The target is an acyl carrier protein from Cyanobacteriota.

Target sequence: MNTFESIQNTIYDVILMVIPYIEPEELQEDTDIFSLGLDSVNAMRLILHLQTEFGIGFGTADINFENFKTIANIARTVEQKVMLEMVSV

Starting binder sequence: SLSEEEIREFRFFKGAVLAFALQILKDNPGEPKEKIVDMIMDNLDEAKDNSKKEGDEPEIKFVEAIIENLKKVGADNLDAFLAYLLSKA

All structures and binding changes described here came from computational modelling of the interface, and none was measured.

Given Ala19→Ile, Gln23→Glu and Ser87→Gln, the first variant was expected to bind far more weakly than the starting design, which remained the template. No reliable complex emerged. Ala19, in the binder's first helix, had sat against the target's Met44, Ile47 and Leu48, whereas the other two positions only grazed the target. A branched side chain may not have fitted the alanine's space, though the three substitutions could not be separated.

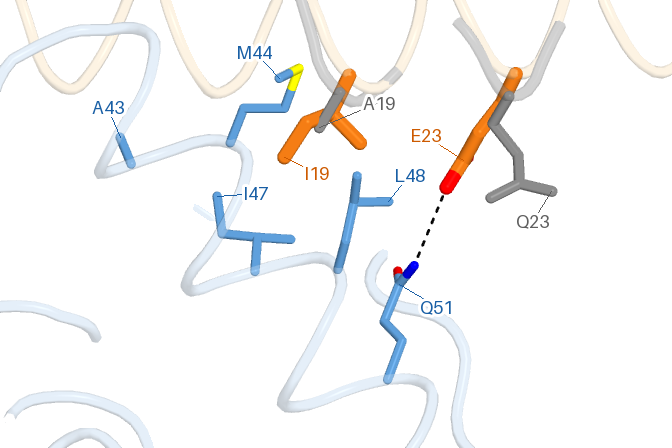
Ala19→Ile and Gln23→Glu near the target's Met44, Ile47, Leu48 and Gln51, with old side chains gray, new ones orange and target residues blue. Throughout, dashed lines are the polar contacts of just the one model drawn; the text follows the consensus of the predictions, so the two can differ.

The Glu9→Lys and Glu59→Arg variant gained predicted affinity and became the template. In the first helix, Lys9 kept the glutamate's contact with the target's Phe65 and also reached Phe34. In the third, Arg59 settled against Phe65, which Glu59 had only brushed. Long aliphatic stems can lie along aromatic rings, and replacing acids with bases may also have suited this acidic target.

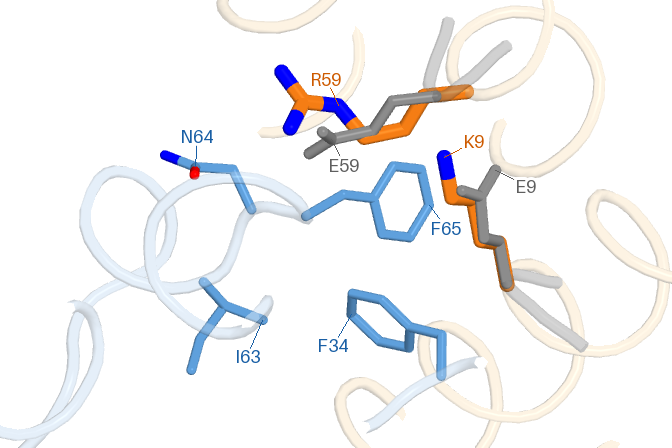
Glu9→Lys and Glu59→Arg beside the target's Phe34, Asn64 and Phe65.

The Gly15→Tyr change seemed to hurt badly in the model and was dropped. Gly15, in the first helix, had lightly touched the target's Ser40, Ala43 and Met44, and with tyrosine there no convincing pose was found. The glycine probably allowed a close approach between helices that left no room for a ring.

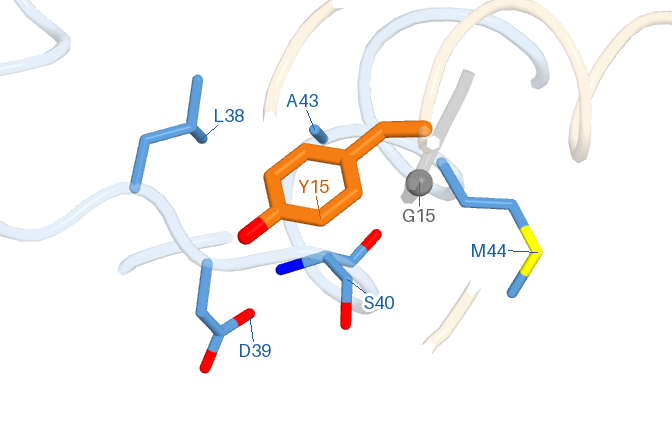
Gly15→Tyr facing the target's Ser40, Ala43 and Met44.

With Arg59→Asp and Ala65→Met included, the binder was predicted to underperform the template, and neither was kept. Asp59 still lay against the target's Phe65, while the binder's position 65, also in the third helix, made no lasting contact as either residue. Elsewhere, the binder's Phe12 picked up Leu38 and its Ala16 picked up Ile63, but its Glu46 stopped packing against Thr60. A short acid may have been a poorer partner for the ring than arginine.

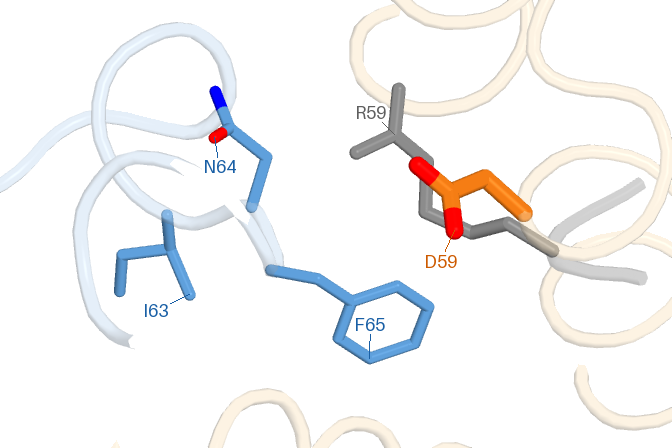
Arg59→Asp next to the target's Ile63, Asn64 and Phe65.

Given Leu86→Tyr, the variant was expected to roughly equal the template, which stayed in place. Leu86, in the fourth helix, had just skimmed the target's Ser40 and Val41. Tyr86 leaned on Val41 and made a backbone hydrogen bond to Ser40, but these additions at the rim brought no clear benefit.

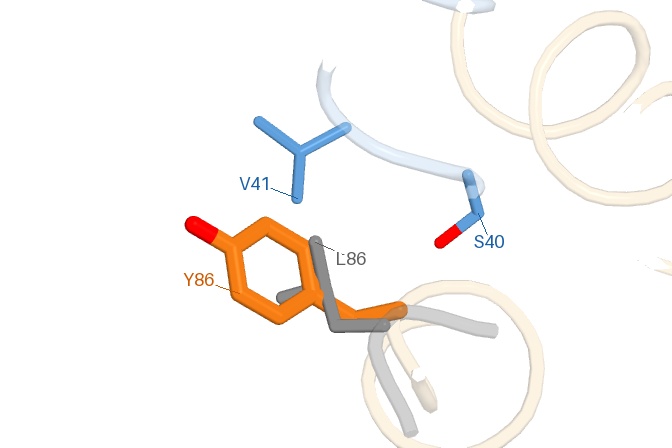
Leu86→Tyr beside the target's Ser40 and Val41.

The Arg8→His, Phe12→His and Phe62→Asn variant lost a great deal of predicted affinity and was set aside. It could not be placed with confidence. In the template's first helix, Arg8 had hydrogen-bonded to the backbone of the target's Ser35, and Phe12 had nestled among Phe34, Ala43, Ile47, Ile63, Phe65 and Phe68. Phe62, in the third helix, had rested on Phe65. A polar imidazole in so greasy a pocket was the likeliest problem, although it was not tested alone.

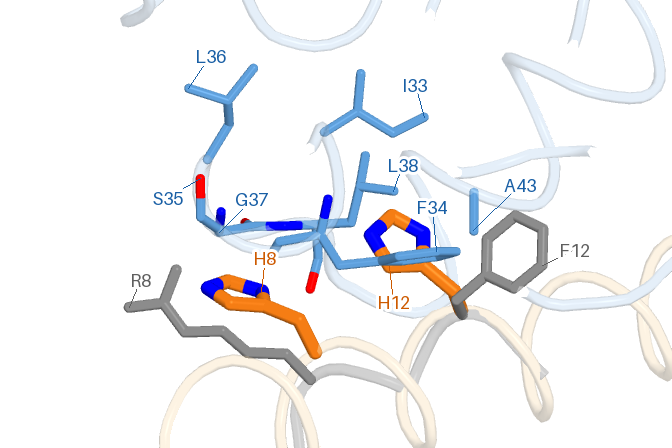
Phe12→His and Arg8→His, overlaid on the template's pose, near the target's Phe34, Ser35, Leu38 and Ala43.

Together, Lys9→Glu and Phe13→Tyr seemed to weaken modelled binding, so the template stood. Back as glutamate, position 9 held on to the target's Phe65 but let go of Phe34. One turn along, the faint contact of position 13 shifted from Phe65 to Ile63, and the binder's Glu46 no longer packed on Thr60. This fitted a preference for lysine at position 9, without clearing the tyrosine.

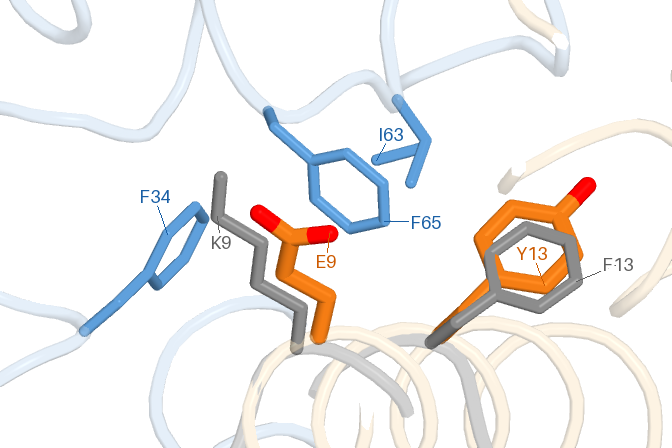
Lys9→Glu and Phe13→Tyr with the target's Phe34, Ile63 and Phe65.

As long as it carried Arg11→Glu and Glu54→Ile, the binder was predicted to lag far behind the template, and both were discarded. There was no trustworthy pose to inspect. Arg11, in the first helix, had lain against the target's Asp39, so a glutamate there may have been repelled. Glu54, in the second helix, had made only glancing contact with Asn64.

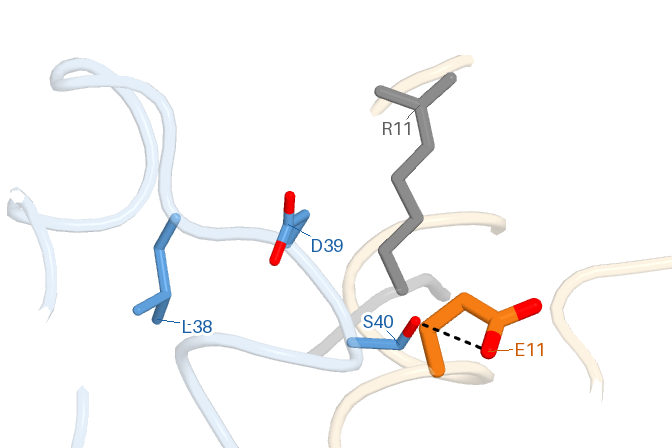
Arg11→Glu opposite the target's Leu38, Asp39 and Ser40.

Given Phe12→Val and Phe20→Trp, the variant was expected to fall well short of the template and went no further. The model found no settled arrangement. Valine would probably have left much of the pocket around the binder's Phe12 empty. Tryptophan, further along the same helix, may have crowded the target's Phe58, Thr60 and Ile63, where Phe20 had rested.

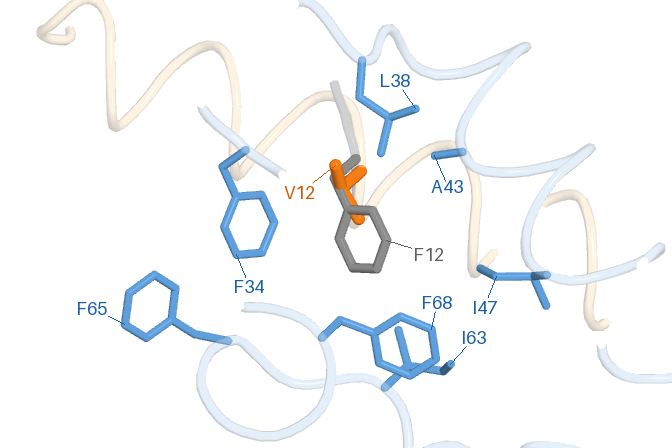
Phe12→Val in the pocket lined by the target's Phe34, Ile47, Ile63, Phe65 and Phe68.

The Arg11→Asn variant gained predicted affinity and took over as the template. Asn11 stayed against the target's Asp39, and the binder's Arg8 gained a hydrogen bond to the backbone of Phe34. Evidently a positive charge was not required opposite Asp39. A compact, neutral amide may have let this end of the helix seat more comfortably.

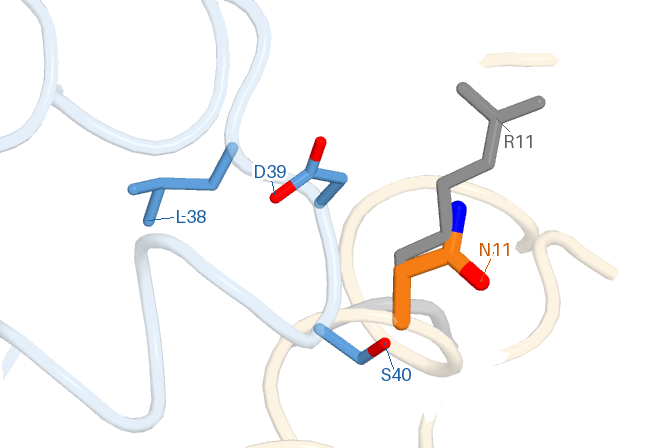
Arg11→Asn against the target's Leu38, Asp39 and Ser40.

The Arg8→Lys change seemed to do severe harm to predicted binding and was not retained. Arg8 had hydrogen-bonded to the backbone of the target's Phe34 and lain against Ser35, and the lysine version yielded no dependable complex. Lysine keeps the charge but not the flat guanidinium group, and it may have sat awkwardly against this loop. The contacts alone did not explain so large a loss.

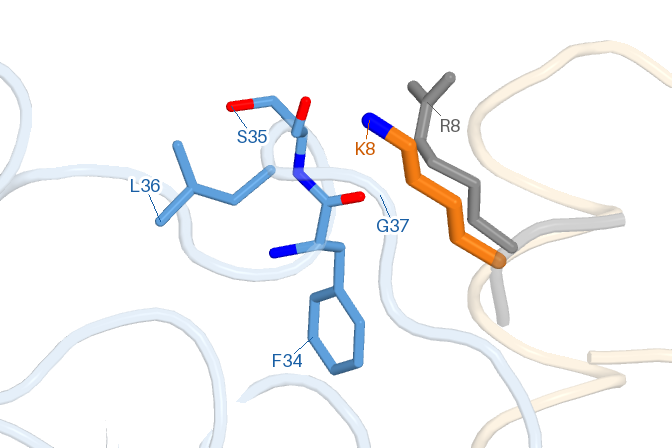
Arg8→Lys, overlaid on the template's pose, by the target's Phe34 and Ser35.

With Arg8→Lys, Phe12→Tyr and Asn43→Ser together, the binder was predicted to trail the template by a wide margin, and the set was dropped. Again the pose was uncertain. Tyr12 would have brought a hydroxyl into the target's hydrophobic pocket, and Ser43, in the second helix, shortened a side chain that had touched Thr60. Since Lys8 had already been enough for such a loss, little could be concluded about either.

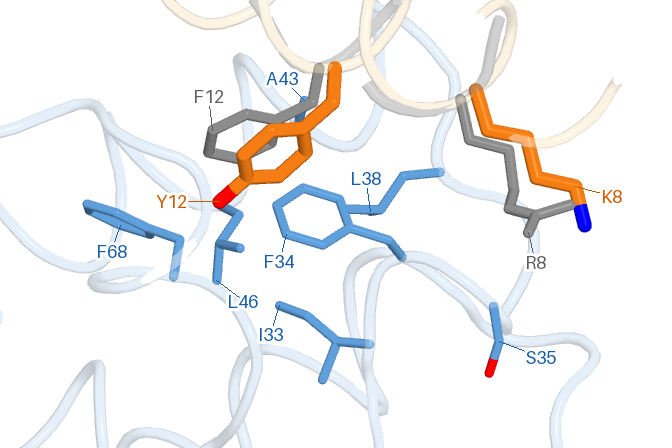
Phe12→Tyr and Arg8→Lys, overlaid on the template's pose, near the target's Phe34, Ser35, Leu38 and Phe68.

Given Leu22→Phe, Glu54→Ala and Leu86→His, the variant was expected to bind much less well than the template, which was kept. No credible docking resulted. The binder's Leu22 and Glu54 had only grazed the target's Met44 and Asn64, respectively, while Leu86 in this template made a backbone hydrogen bond to Ser40. Such light contacts did not reveal which substitution was responsible.

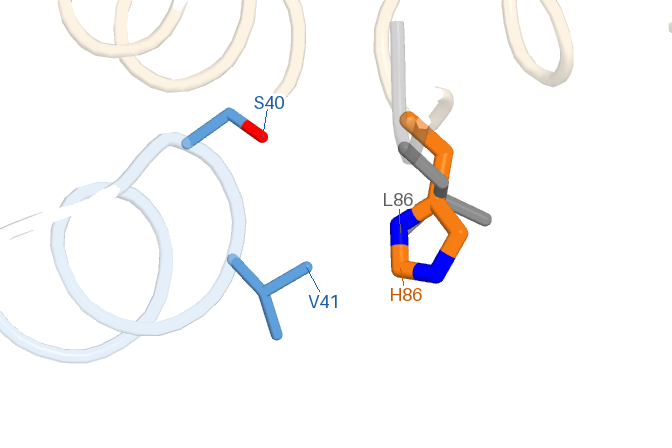
Leu86→His next to the target's Ser40 and Val41.

The Lys9→Glu, Lys14→Ile and Glu46→Leu variant lost heavily in predicted affinity and was abandoned. It had no well-defined pose. Lys9 had rested on the target's Phe65, with Lys14 just reaching Ser40 and Glu46, from the second helix, just reaching Thr60. Glutamate at position 9 had again accompanied a loss, but putting hydrophobic side chains at two polar positions could also have mattered.

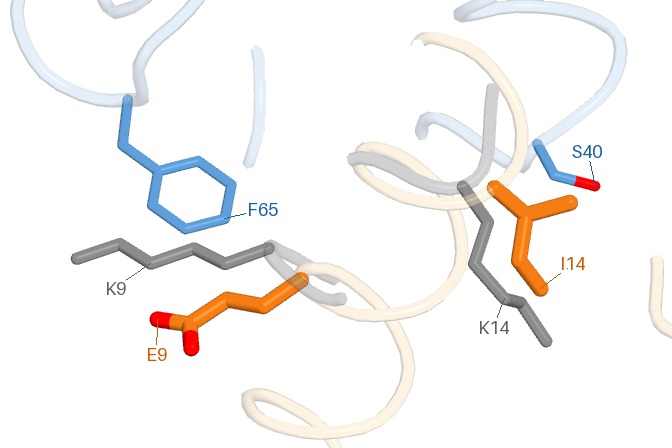
Lys9→Glu and Lys14→Ile with the target's Phe65 and Ser40.

The Leu86→Lys change seemed to damage modelled binding greatly and was left out. The binder could no longer be positioned reliably. Leucine's hydrogen bond to the target's Ser40 was a backbone one, which lysine could in principle also make. As tyrosine had been tolerated earlier, this position may have needed a largely nonpolar side chain, either beside Val41 or for the binder's own packing.

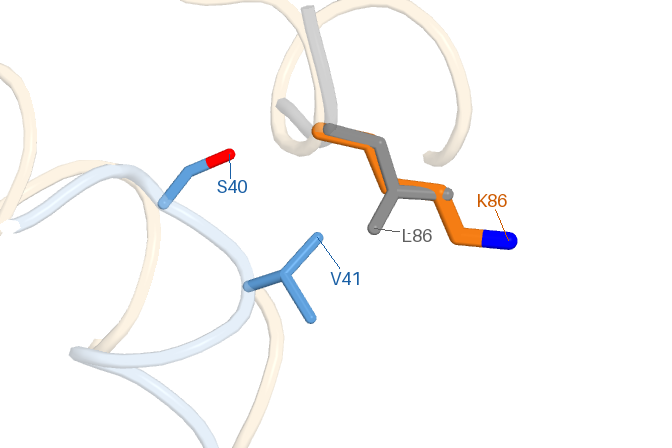
Leu86→Lys, overlaid on the template's pose, beside the target's Ser40 and Val41.

As long as Ala19→Phe and Phe20→Asn were present, the binder was predicted to perform far below the template, so neither was carried forward. No clear binding mode appeared. Phe20 had no persistent target contact in this template, whereas Ala19 still fitted against the target's Met44, Ile47 and Leu48. Crowding at position 19 was therefore plausible, though losing Phe20 might have loosened the binder itself.

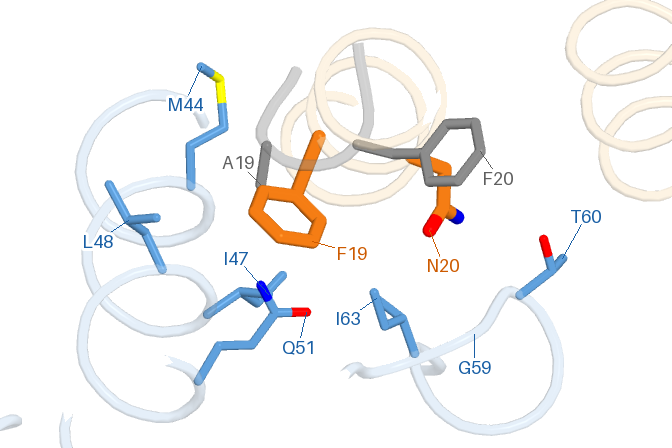
Ala19→Phe and Phe20→Asn facing the target's Met44, Ile47, Leu48, Thr60 and Ile63.

Given Lys9→Ile, Asn11→Tyr and Ala19→Tyr, the variant was expected to fall far short of the template and was passed over. The modelled complex was unconvincing. The substitutions replaced side chains that had met the target's Phe65, Asp39 and Met44–Leu48 stretch, respectively. Every enlargement of Ala19 had now coincided with a large loss, suggesting a tight space, though always alongside other substitutions.

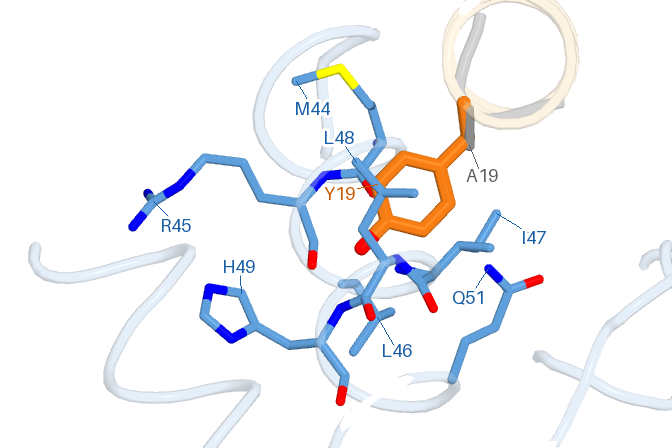
Ala19→Tyr, overlaid on the template's pose, against the target's Met44, Ile47 and Leu48.

The Arg8→Gly, Arg59→Tyr and Phe62→Ile variant gained predicted affinity and became the template. Tyr59 preserved the arginine's hydrogen bond to the backbone of the target's Ile63 and its contact with Asn64, and added packing on Phe65, which Ile62 also continued to touch. Gly8 gave up the hydrogen bond to Phe34 and only skimmed Phe34 and Leu38, so that bond was not indispensable.

Nearby, the binder's Asn11 gained a hydrogen bond to the backbone of Leu38 and its Glu4 met Ser35. Less favorably, its Glu5 approached the like-charged Asp32, its Ala19 lost Ile47 and its Ala47 lost Thr60. Aromatic packing at position 59 and a reseated first helix may both have contributed, but no single substitution could be credited.

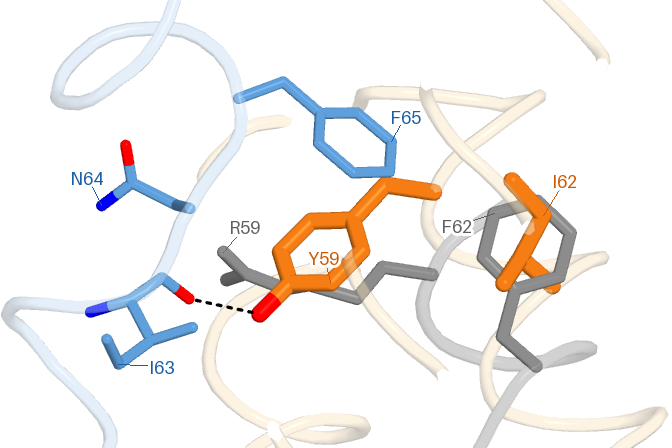
Arg59→Tyr and Phe62→Ile around the target's Ile63, Asn64 and Phe65.

The Phe13→Val and Pro58→Leu changes seemed to help predicted binding, and both were kept. Phe13 had only brushed the target's Ile63 and Phe65, and Pro58, in the third helix, had made no lasting contact. Val13 and Leu58 both packed against Phe65, as did the binder's Asp56, and its Asn50 gained a hydrogen bond to Thr60. In exchange, Ile62 left Phe65, and Phe12 lost Leu38 and Ala43. The aliphatic pair probably enclosed the target's ring more snugly.

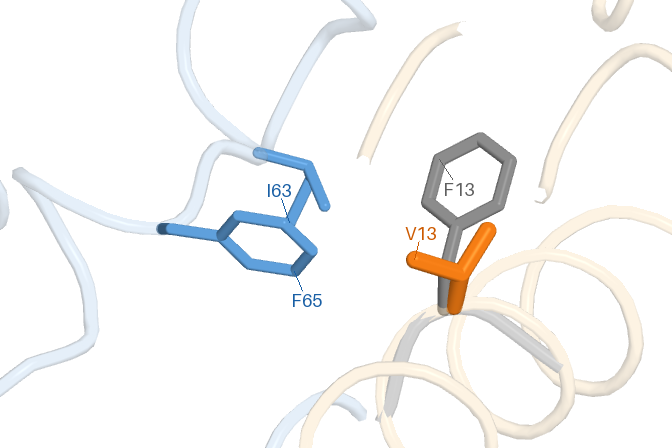
Phe13→Val beside the target's Ile63 and Phe65.

That variant was the best overall, with a confidently modelled interface and far better predicted binding than the start. It carried Arg8→Gly, Glu9→Lys, Arg11→Asn, Phe13→Val, Pro58→Leu, Glu59→Tyr and Phe62→Ile.

Final binder sequence: SLSEEEIGKFNFVKGAVLAFALQILKDNPGEPKEKIVDMIMDNLDEAKDNSKKEGDELYIKIVEAIIENLKKVGADNLDAFLAYLLSKA

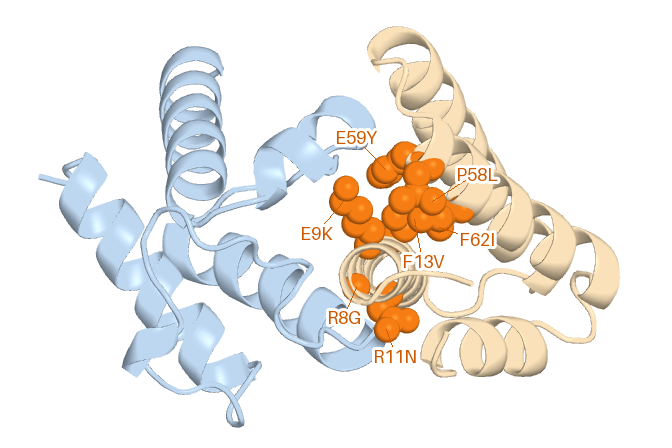
The final complex, with the target pale blue, the binder pale orange and side chains that differ from the start as orange spheres.

The predictions favored a binder built around the target's Phe65 and the hydrophobic pocket beside it. The binder's Phe12 filled that pocket, meeting Phe34, Ile47, Ile63, Phe65 and Phe68, while Lys9, Val13, Leu58 and Tyr59 surrounded Phe65 with aliphatic and aromatic surface. Against the target helix running from Ser40 to Leu48, they favored small residues at binder positions 15 and 19, flanked by Leu18 and Leu22 on Met44. At the edges they favored hydrogen bonding, from a neutral Asn11 to the Leu38 backbone, Tyr59 to the Ile63 backbone, Glu46 and Asn50 to Thr60, and the Leu85 backbone to Ser40.

The clearest things to avoid, each tested alone, were tyrosine at binder position 15 and lysine at 8 or 86. On the weaker evidence of combined substitutions, the predictions also disfavored replacing Phe12, enlarging Ala19, and placing acids at 9, 11 or 59.